The target is a carrier domain-containing protein from the cyanobacterium Microcystis, and the chain modelled here may be only one domain of it. Carrier domains shuttle chemical intermediates between enzymes on a flexible arm attached to a conserved serine.

Target sequence: MTPQDPYRIKLNDLIREGISDPAIVLTADLHLEEDLGIDSLDKWELLARIEKEFNISLGWESLQKVDTVRSLYDIVSDALNNL

The site is a mostly helical surface made of S40, L41, D42, W44, E45, A48, R49, K52 and W60, with D39 in the loop just before it. It mixes greasy surface (L41, W44, A48, W60) with acids (D39, D42, E45) and bases (R49, K52), so a binder has to satisfy both characters at close quarters.

The binder is a nanobody, a single antibody domain that binds mainly through three loops, CDR1 to CDR3. Residues are numbered sequentially along the chain shown, not by an antibody scheme.

Starting binder: QVQLVESGGGVVQAGGSLRLSCAASGSIGPIMFMAWYRQAPGNVRRLVAAINVREGGTNYEDSVRGRFTISRDNAENTVSLQMNSLKPEDTAIYYCNVREYDGRRGTFDKSWGQGTQVTVSS

Co-folded model of the target and the binder:
């Protein structure tokens, strides 16, 4: 998957809805909690939004695997490839 | 519009217990998450505990795990936080948070209580 795939654009939009600082440049190495202030409940909500947006199932186990922006890209990419 | 009424805060000695309660009324859509946050002086508001109302899972901040228990009364749209073995560092304003899913917009509506003070003296 390339960084410019359409699914990444929408996924970044969803991530940005959960952060308060519009000046943060969203990069794959950023940690959702420590860098973006997206706490574990915000992550739970974000995963629910992603499931609806992409019509996929991620499950509770995915919440425990999500730490960085990259890990979120990987989980969503894996789910889309297994449709 | 969800209205949240918090109760149960107060002053307690270290090692003591308190039970916070938050009743939600006036819900427009299905409530999916209920949670407690806290804000100590000079700090940002941080998640303490959350419960997924539909699936039953819970989530706790590491510093409260094993001491605090979040629970839901399924008949009353009430979430409670049982706080045992309280420490001075638990001193904070505790806020109830409710998240309703709006299926028409595909988003969550977030509601906050007014907060209740918990003070733990040494």
């Amino acid at each position: 998957m390339t960084p410019q795939d359409p699914y990444r654009i929408k996924l970044n939009d969803l991530i940005r809805e959960g952060i308060s600082d519009p000046a943060i440049v969203l990069t794959a190495d950023l940690h959702l909690e420590e860098d973006l202030g997206i706490d574990s409940l915000d992550k739970w909500e974000l995963l629910a939004r992603i499931e609806k947006e992409f019509n996929i199932s991620l499950g509770w186990e995915s919440l425990q695997k999500v730490d960085t922006v990259r890990s979120l890209y990987d989980i969503v990419s894996d789910a889309l490839n297994n449709l | 519009q969800v209205q949240l009424v918090e109760s149960g805060g107060g002053v307690v000695q270290a090692g003591g217990s308190l039970r916070l309660s938050c009743a939600a009324s006036g819900s427009i859509g299905p409530i999916m998450f209920m949670a407690w946050y806290r804000q100590a002086p000079g700090n940002v508001r941080r998640l303490v505990a959350a419960i997924n109302v539909r699936e039953g899972g819970t989530n706790y901040e590491d510093s409260v795990r094993g001491r605090f228990t979040i629970s839901r009364d399924n008949a009353e749209n009430t979430v409670s936080l049982q706080m045992n073995s309280l420490k001075p560092e638990d001193t904070a304003i505790y806020y109830c948070n409710v998240r309703e899913y709006d299926g028409r917009r595909g988003t969550f509506d977030k509601s906050w209580g007014q907060g209740t003070q918990v003070t733990v003296s040494s």

Structures and outcomes alike are computed, not measured: everything described here is a likely but unverified prediction from a structural model. In the starting model, binder residues F33, L47, A50 and R99 gather around the target's L41. F108 lies over E45, A48 and R49, Y101 reaches K52, and K110 pairs with E45. This design is the first baseline.

The first mutant is F33I + N97L + Y101E. In the baseline, F33 in CDR1 packs against L41, W44 and E45, N97 in CDR3 only grazes L41, and Y101 in CDR3 lies on K52. Introducing the three mutations is predicted to lower binding to the target, so the baseline stays. I33 keeps L41 and W44 but loses E45, L97 gains L41, and E101 has no lasting contact with K52 despite its opposite charge. The pose also shifts. Losing two aromatic side chains may outweigh the extra contact from L97, though the mutations aren't separated.

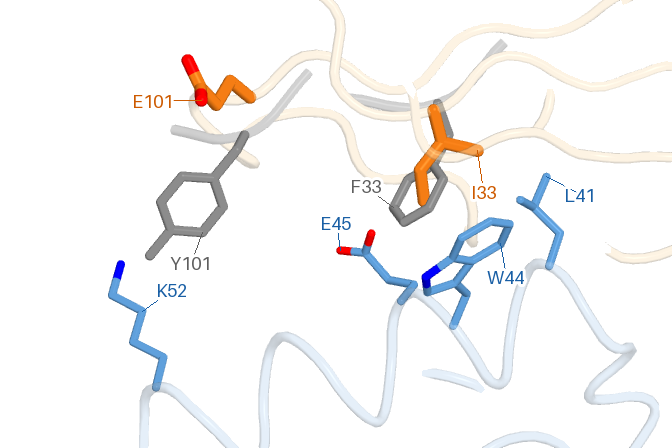
Close-up of F33I and Y101E near target residues L41, W44, E45 and K52, with the old side chains gray, the new ones orange and the target's residues blue. Here and below, any dashes link polar atoms that lie close in one sampled model; some don't hold up in repeat predictions, and the text doesn't count them.

Next comes A50M + N52F + R99V. A50 and N52, both in CDR2, touch L41 and W44 respectively; R99 in CDR3 packs on L41 and forms salt bridges with D42 and E45. The triple mutation is predicted to compromise affinity for the target severely, and the baseline is kept. The model settles on no reliable pose, so there are no new contacts to read. One plausible factor is that V99 can't replace the positive charge beside two acids, but the other two mutations could matter as much.

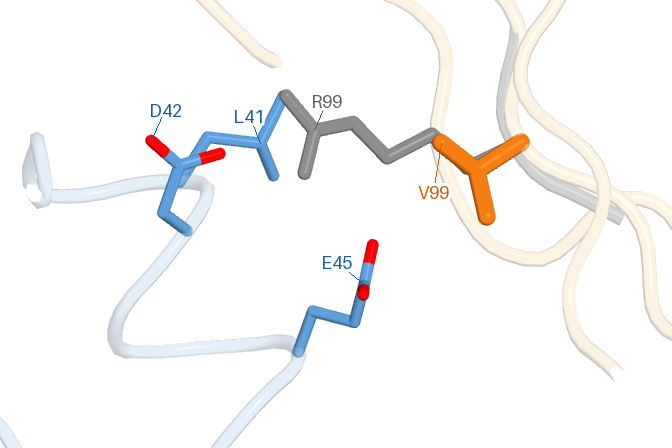
Close-up of R99V laid onto the earlier design's pose, with target residues L41, D42 and E45.

The mutant G57D + N59R + Y101R changes two CDR2 positions and one in CDR3. G57 sits at the edge of W44, N59 hydrogen-bonds to S40, and Y101 packs on K52. The triple-mutant form of the binder is predicted to grip the target less tightly, and the baseline doesn't change. D57 now packs on W44 and R59 on W44 and W60, but the S40 hydrogen bond is gone, R101 finds no stable partner, and F108 loses A48 and R49. Like charges on R101 and the target's K52 probably repel, which may be part of the cost.

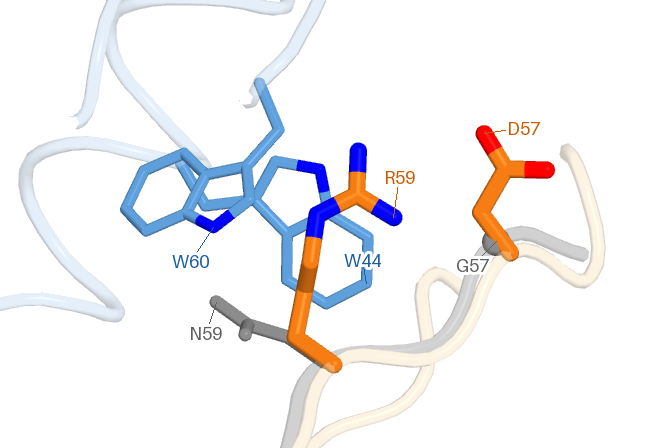
Close-up of N59R and G57D near target residues W44 and W60, with the old binder laid onto the new pose.

Here A35H + T58S + F108D is examined. A35 in CDR1 makes slight contact with L41, T58 in CDR2 does the same with W44 and W60, and F108 in CDR3 covers E45, A48 and R49. Binding to the target is predicted to be strongly diminished by the trio, so the baseline holds. No dependable pose comes out of the model. F108D swaps a large aromatic for a small acid next to the acidic E45, a likely contributor, though nothing here isolates it.

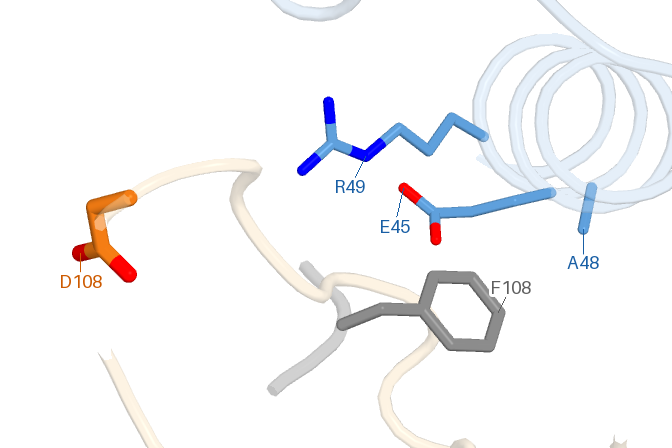
Close-up of F108D laid onto the earlier design's pose, with target residues E45, A48 and R49.

R99Y is a single mutation at the CDR3 arginine that packs on L41 and bridges D42 and E45. The way I see it, R99Y is a heavy predicted loss for binding, and the baseline remains. The model gives no trustworthy placement for Y99. Tyrosine has no positive charge to offer the two acids, and its bulky ring may also sit poorly here.

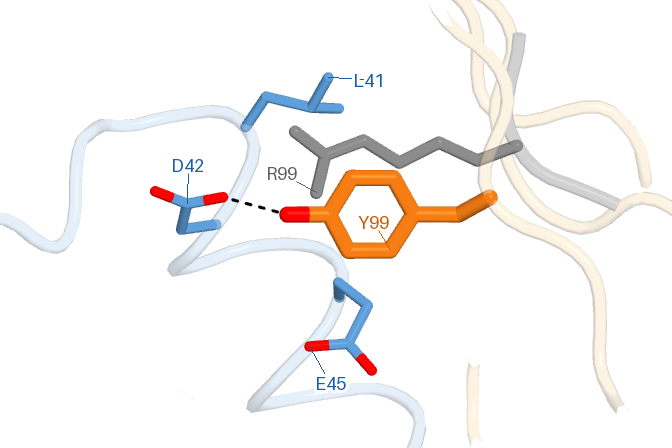
Close-up of R99Y near target residues L41, D42 and E45.

The next mutant, F33H + N97I + F108K, touches CDR1 once and CDR3 twice. F33 packs on L41, W44 and E45, N97 brushes L41, and F108 spans E45, A48 and R49. Carrying these mutations, the binder is probably a far weaker binder than the baseline, by the model's prediction, and nothing is carried forward. The interface isn't resolved with any confidence. Two aromatic anchors are replaced by more polar side chains, and K108 would sit near the like-charged R49; either could hurt, but the mutations aren't tested apart.

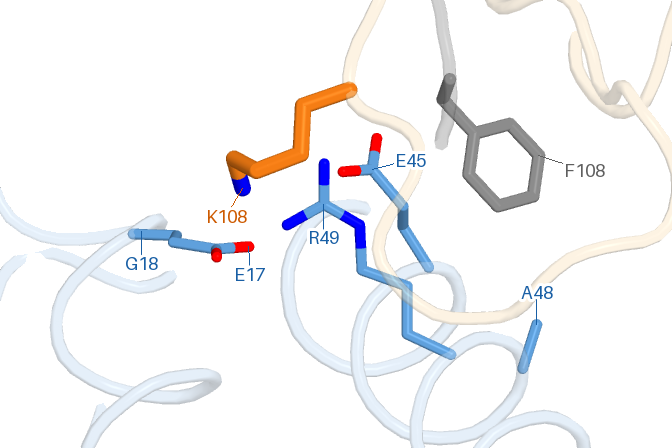
Close-up of F108K laid onto the earlier design's pose, with target residues E17, G18, E45, A48 and R49.

R99F returns to the arginine that contacts L41, D42 and E45, this time with a purely hydrophobic ring. Introducing R99F is predicted to lower binding to the target by a wide margin, and the baseline is retained. F99 packs on E45 and R49 instead, giving up L41 and both salt bridges. Elsewhere, E55 gains contacts with W60, but Y37 loses its hydrogen bond to D39. The likely reason is that the bulky ring can't stay on L41 as the arginine did, and the new contacts don't make up for it.

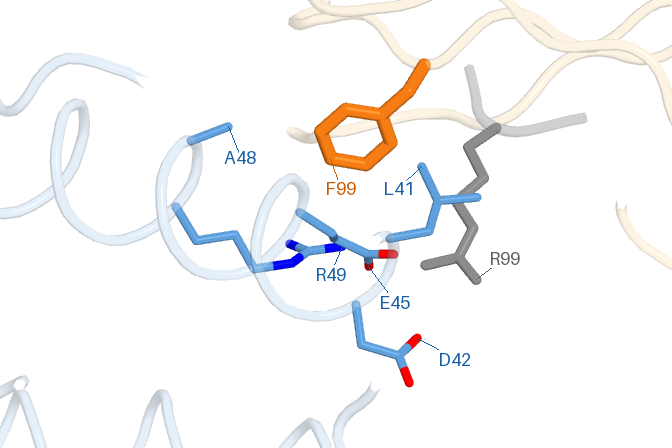
Close-up of R99F near target residues L41, D42, E45, A48 and R49.

R99G removes the side chain at the same position altogether, and with it everything that reaches L41, D42 and E45. The R99G mutation is predicted to compromise affinity for the target, and the baseline stands. G99 makes no lasting contact. Y37 picks up L41, while A50 trades L41 for W44. With no side chain at 99, there is presumably nothing to fill the space or pair with the acids.

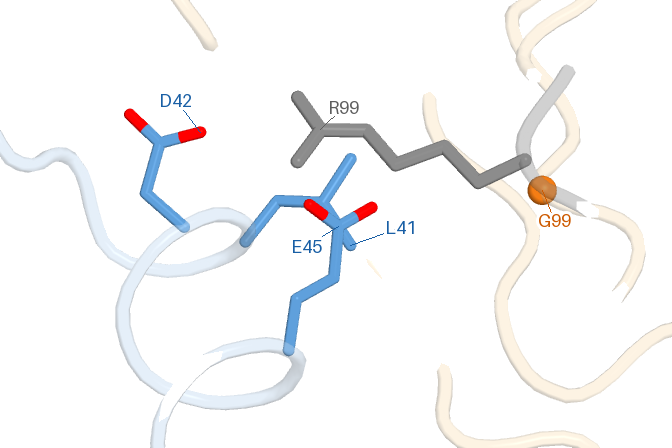
Close-up of R99G near target residues L41, D42 and E45.

F33R tests a long, charged side chain in CDR1 where phenylalanine packs on L41, W44 and E45. The F33R form of the binder is predicted to grip the target much less tightly, so F33 is kept. The model offers no pose worth reading in detail. A charged group is probably a poor substitute for an aromatic ring against L41 and W44, even with E45 close by.

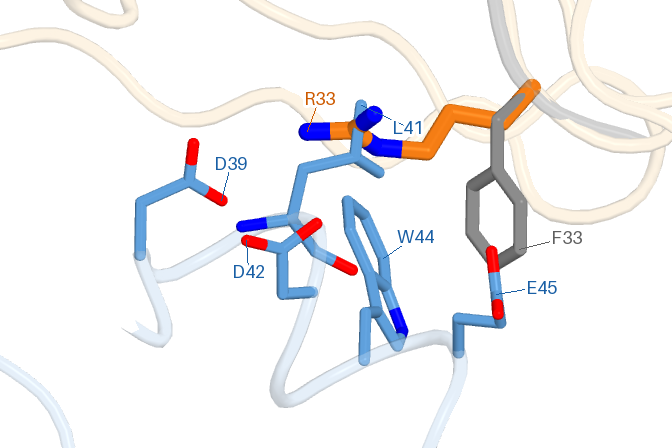
Close-up of F33R laid onto the earlier design's pose, with target residues D39, L41, D42, W44 and E45.

Here F33W is examined, which keeps the aromatic character at the same L41, W44 and E45 contact but enlarges it. Binding to the target is predicted to be diminished by it, and the baseline is unchanged. W33 still packs on L41 and W44 but not on E45. R99 gains packing on E45, while L47, N52 and Y101 lose L41, W44 and K52 in turn. The larger ring system may simply crowd a position that suits phenylalanine.

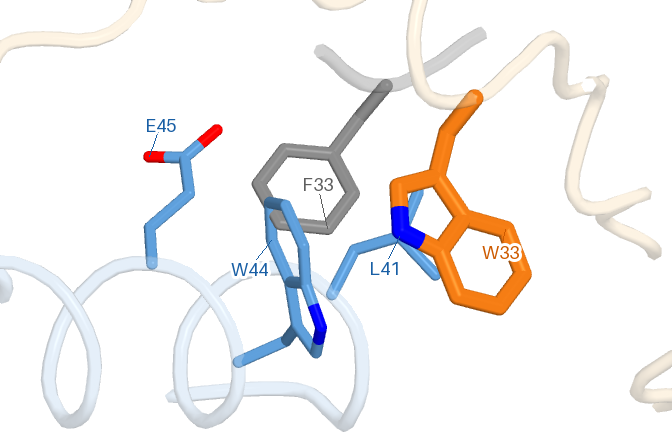
Close-up of F33W near target residues L41, W44 and E45.

R99I puts a branched, uncharged side chain where the arginine packs on L41 and bridges D42 and E45. The way I see it, R99I is a non-event for binding as predicted, and with no gain the baseline keeps its arginine. I99 packs on L41 and E45, Y37 adds L41, A50 adds W44 and E55 adds W60. These hydrophobic contacts may offset the lost salt bridges, which would mean that the charge isn't strictly required.

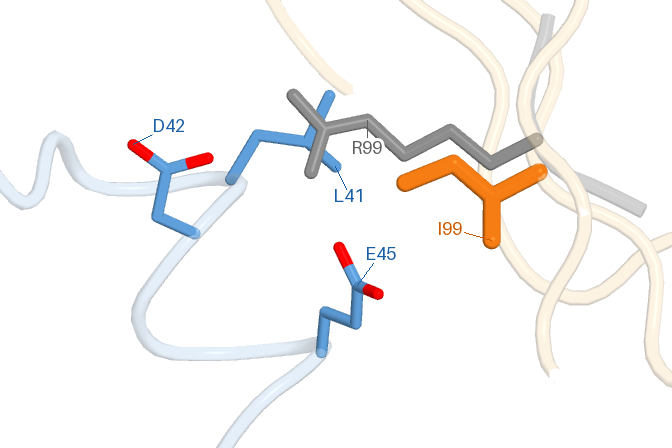
Close-up of R99I near target residues L41, D42 and E45.

Y101W enlarges the CDR3 aromatic that packs on the target's K52. Carrying Y101W, the binder is probably a stronger binder than the baseline, by the model's prediction, and W101 is carried forward. The listed contact is the same: W101 packs on K52. The contacts alone don't explain the gain, though tryptophan's larger aromatic surface could cover the lysine better.

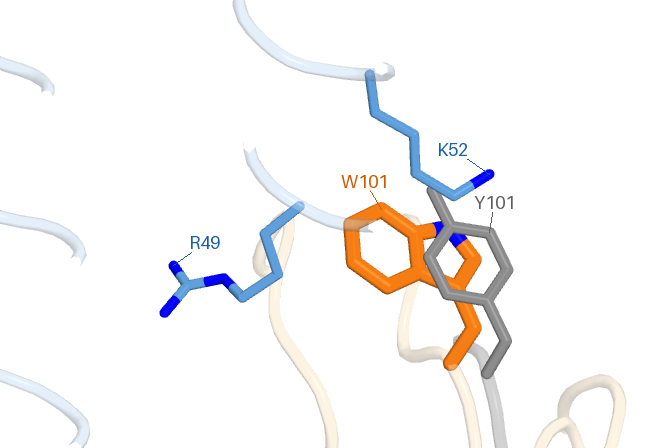
Close-up of Y101W near target residues R49 and K52.

On the baseline that now has W101, N52M replaces a polar CDR2 residue that packs on W44. Introducing N52M is predicted to raise binding to the target, so M52 joins the baseline. M52 packs on both W44 and W60, F33 also reaches W60, and A50 adds W44, while K110 loses a salt bridge to D42. A longer, hydrophobic side chain probably suits this pair of tryptophans better than asparagine.

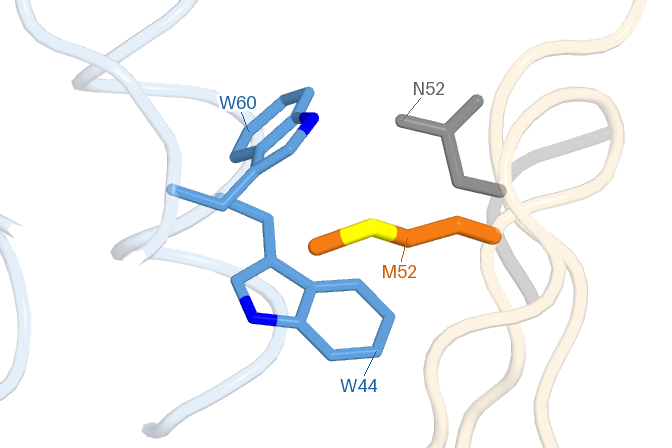
Close-up of N52M near target residues W44 and W60.

A50L enlarges a small CDR2 residue that now packs on L41 and W44. The A50L mutation is predicted to compromise affinity for the target badly, and A50 is kept. L50 packs on S40 and L41 but not W44, F33 loses W60, and E55 loses both its hydrogen bond to W60 and its packing there. The extra bulk likely pushes neighbouring contacts out of place.

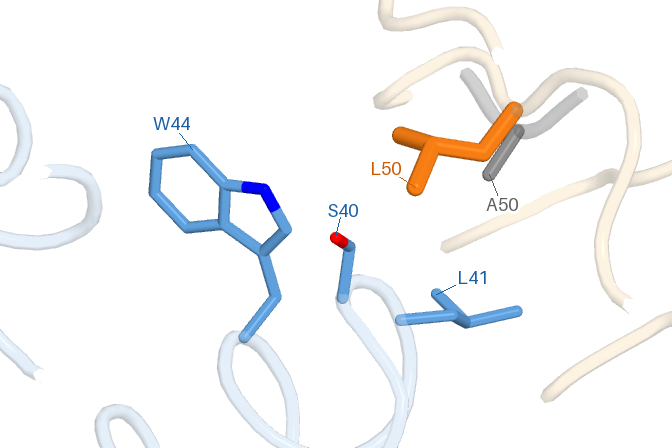
Close-up of A50L near target residues S40, L41 and W44.

M32Y + T107R + K110H changes one CDR1 residue and two in CDR3. M32 has no stable contact, T107 grazes R49, and K110 makes only marginal contact with D42 and E45. The triple-mutant form of the binder is predicted to grip the target more tightly, and all three mutations enter the baseline. Y32 packs on A48 and K52 and hydrogen-bonds to K52; H110 packs on E45 and hydrogen-bonds to it. R107 has no lasting contact, and N59 loses its hydrogen bond to S40. The new contacts from Y32 and H110 are the likely source, but the three shares can't be separated.

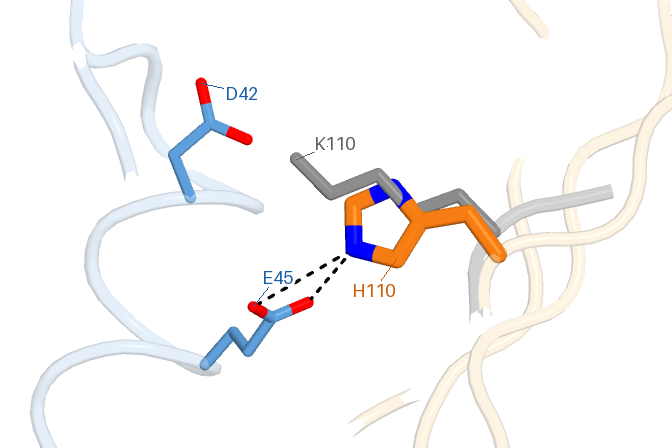
Close-up of K110H near target residues D42 and E45.

Here Y32L + M52F + W101E is examined, three mutations at positions already changed. Y32 packs on A48 and K52 and hydrogen-bonds to K52, M52 packs on W44 and W60, and W101 lies on K52. Binding to the target is predicted to be greatly diminished by the set, so the baseline is left alone. No pose can be trusted. L32 can't form the side-chain hydrogen bond that tyrosine can, and E101 gives up an aromatic surface, but the blame can't be divided.

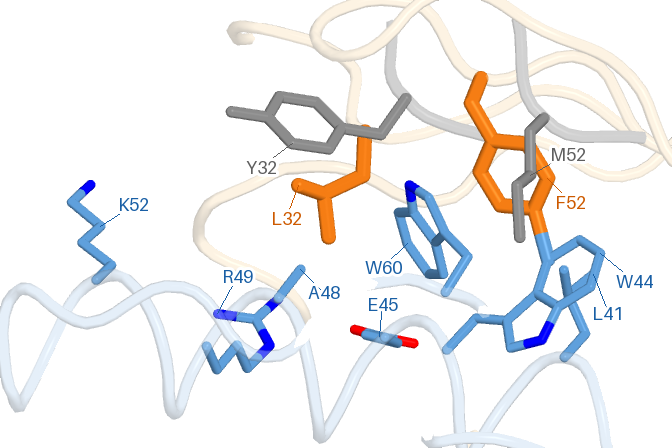
Close-up of Y32L and M52F near target residues L41, W44, E45, A48, R49, K52 and W60.

F33L + E55D + R99K makes three fairly conservative swaps. F33 packs on L41, W44, E45 and W60, E55 in CDR2 packs on and hydrogen-bonds to W60, and R99 packs on L41 and bridges D42 and E45. The way I see it, the trio is a large predicted loss for binding, and none of it is kept. The model can't place the mutant side chains reliably. All three keep the general chemistry, so lost size, shape or aromaticity may matter, without showing where.

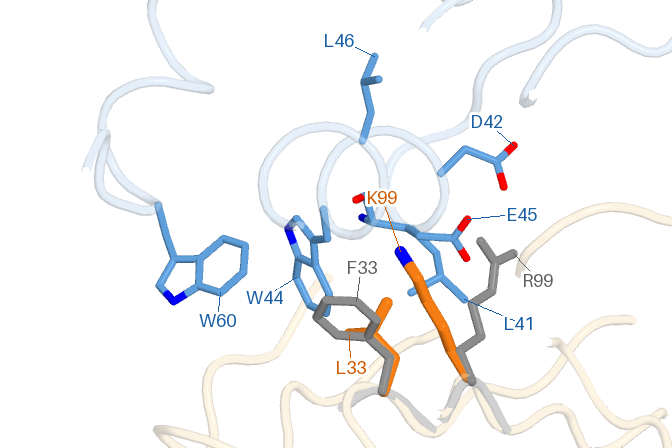
Close-up of F33L and R99K laid onto the earlier design's pose, with target residues L41, D42, W44, E45, L46 and W60.

N59Q + R99K + W101Y changes a CDR2 residue packed on W44, the arginine on L41, D42 and E45, and the tryptophan on K52. Carrying these mutations, the binder is probably a much weaker binder than the baseline, by the model's prediction, and the baseline survives intact. Again no firm pose emerges. W101Y reduces the aromatic surface over K52, which may contribute, but the contacts can't apportion the loss.

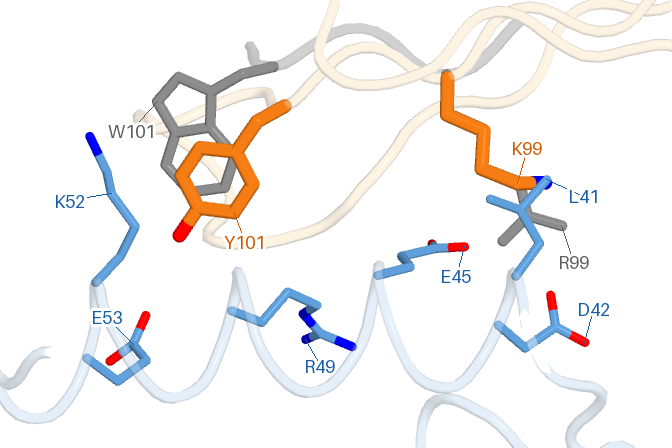
Close-up of R99K and W101Y near target residues L41, D42, E45, R49, K52 and E53.

The overall best is therefore the starting binder with M32Y + N52M + Y101W + T107R + K110H, predicted to bind far better than the start.

Final binder: QVQLVESGGGVVQAGGSLRLSCAASGSIGPIYFMAWYRQAPGNVRRLVAAIMVREGGTNYEDSVRGRFTISRDNAENTVSLQMNSLKPEDTAIYYCNVREWDGRRGRFDHSWGQGTQVTVSS

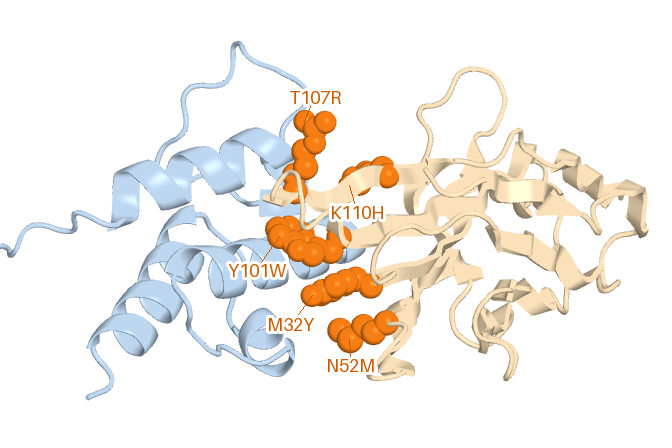
The whole final complex, with the target pale blue, the binder pale orange and the side chains that differ from the start shown as orange spheres.

What this target wants, as far as the predictions go, is a snug hydrophobic centre with polar contacts around it. They favor phenylalanine at 33, against L41, W44, E45 and W60: arginine and tryptophan each do worse alone, and isoleucine, histidine and leucine appear only in losing combinations. Position 50 wants to stay small, since leucine alone is costly. Position 52 favors methionine across W44 and W60; phenylalanine there appears only in losing groups.

At 99, arginine serves L41, D42 and E45 well, and isoleucine does about as well. Glycine, tyrosine and phenylalanine are best avoided, while valine and lysine are doubtful because they were never tested alone. At 101, a broad aromatic over K52 is favored, tryptophan above tyrosine; glutamate and arginine come up only in losing groups. F108 is best left aromatic over E45, A48 and R49, though its aspartate and lysine versions were also tested only in company. Tyrosine at 32, near A48 and K52, and histidine at 110, beside E45, look useful as a set with R107, whose own role is unclear.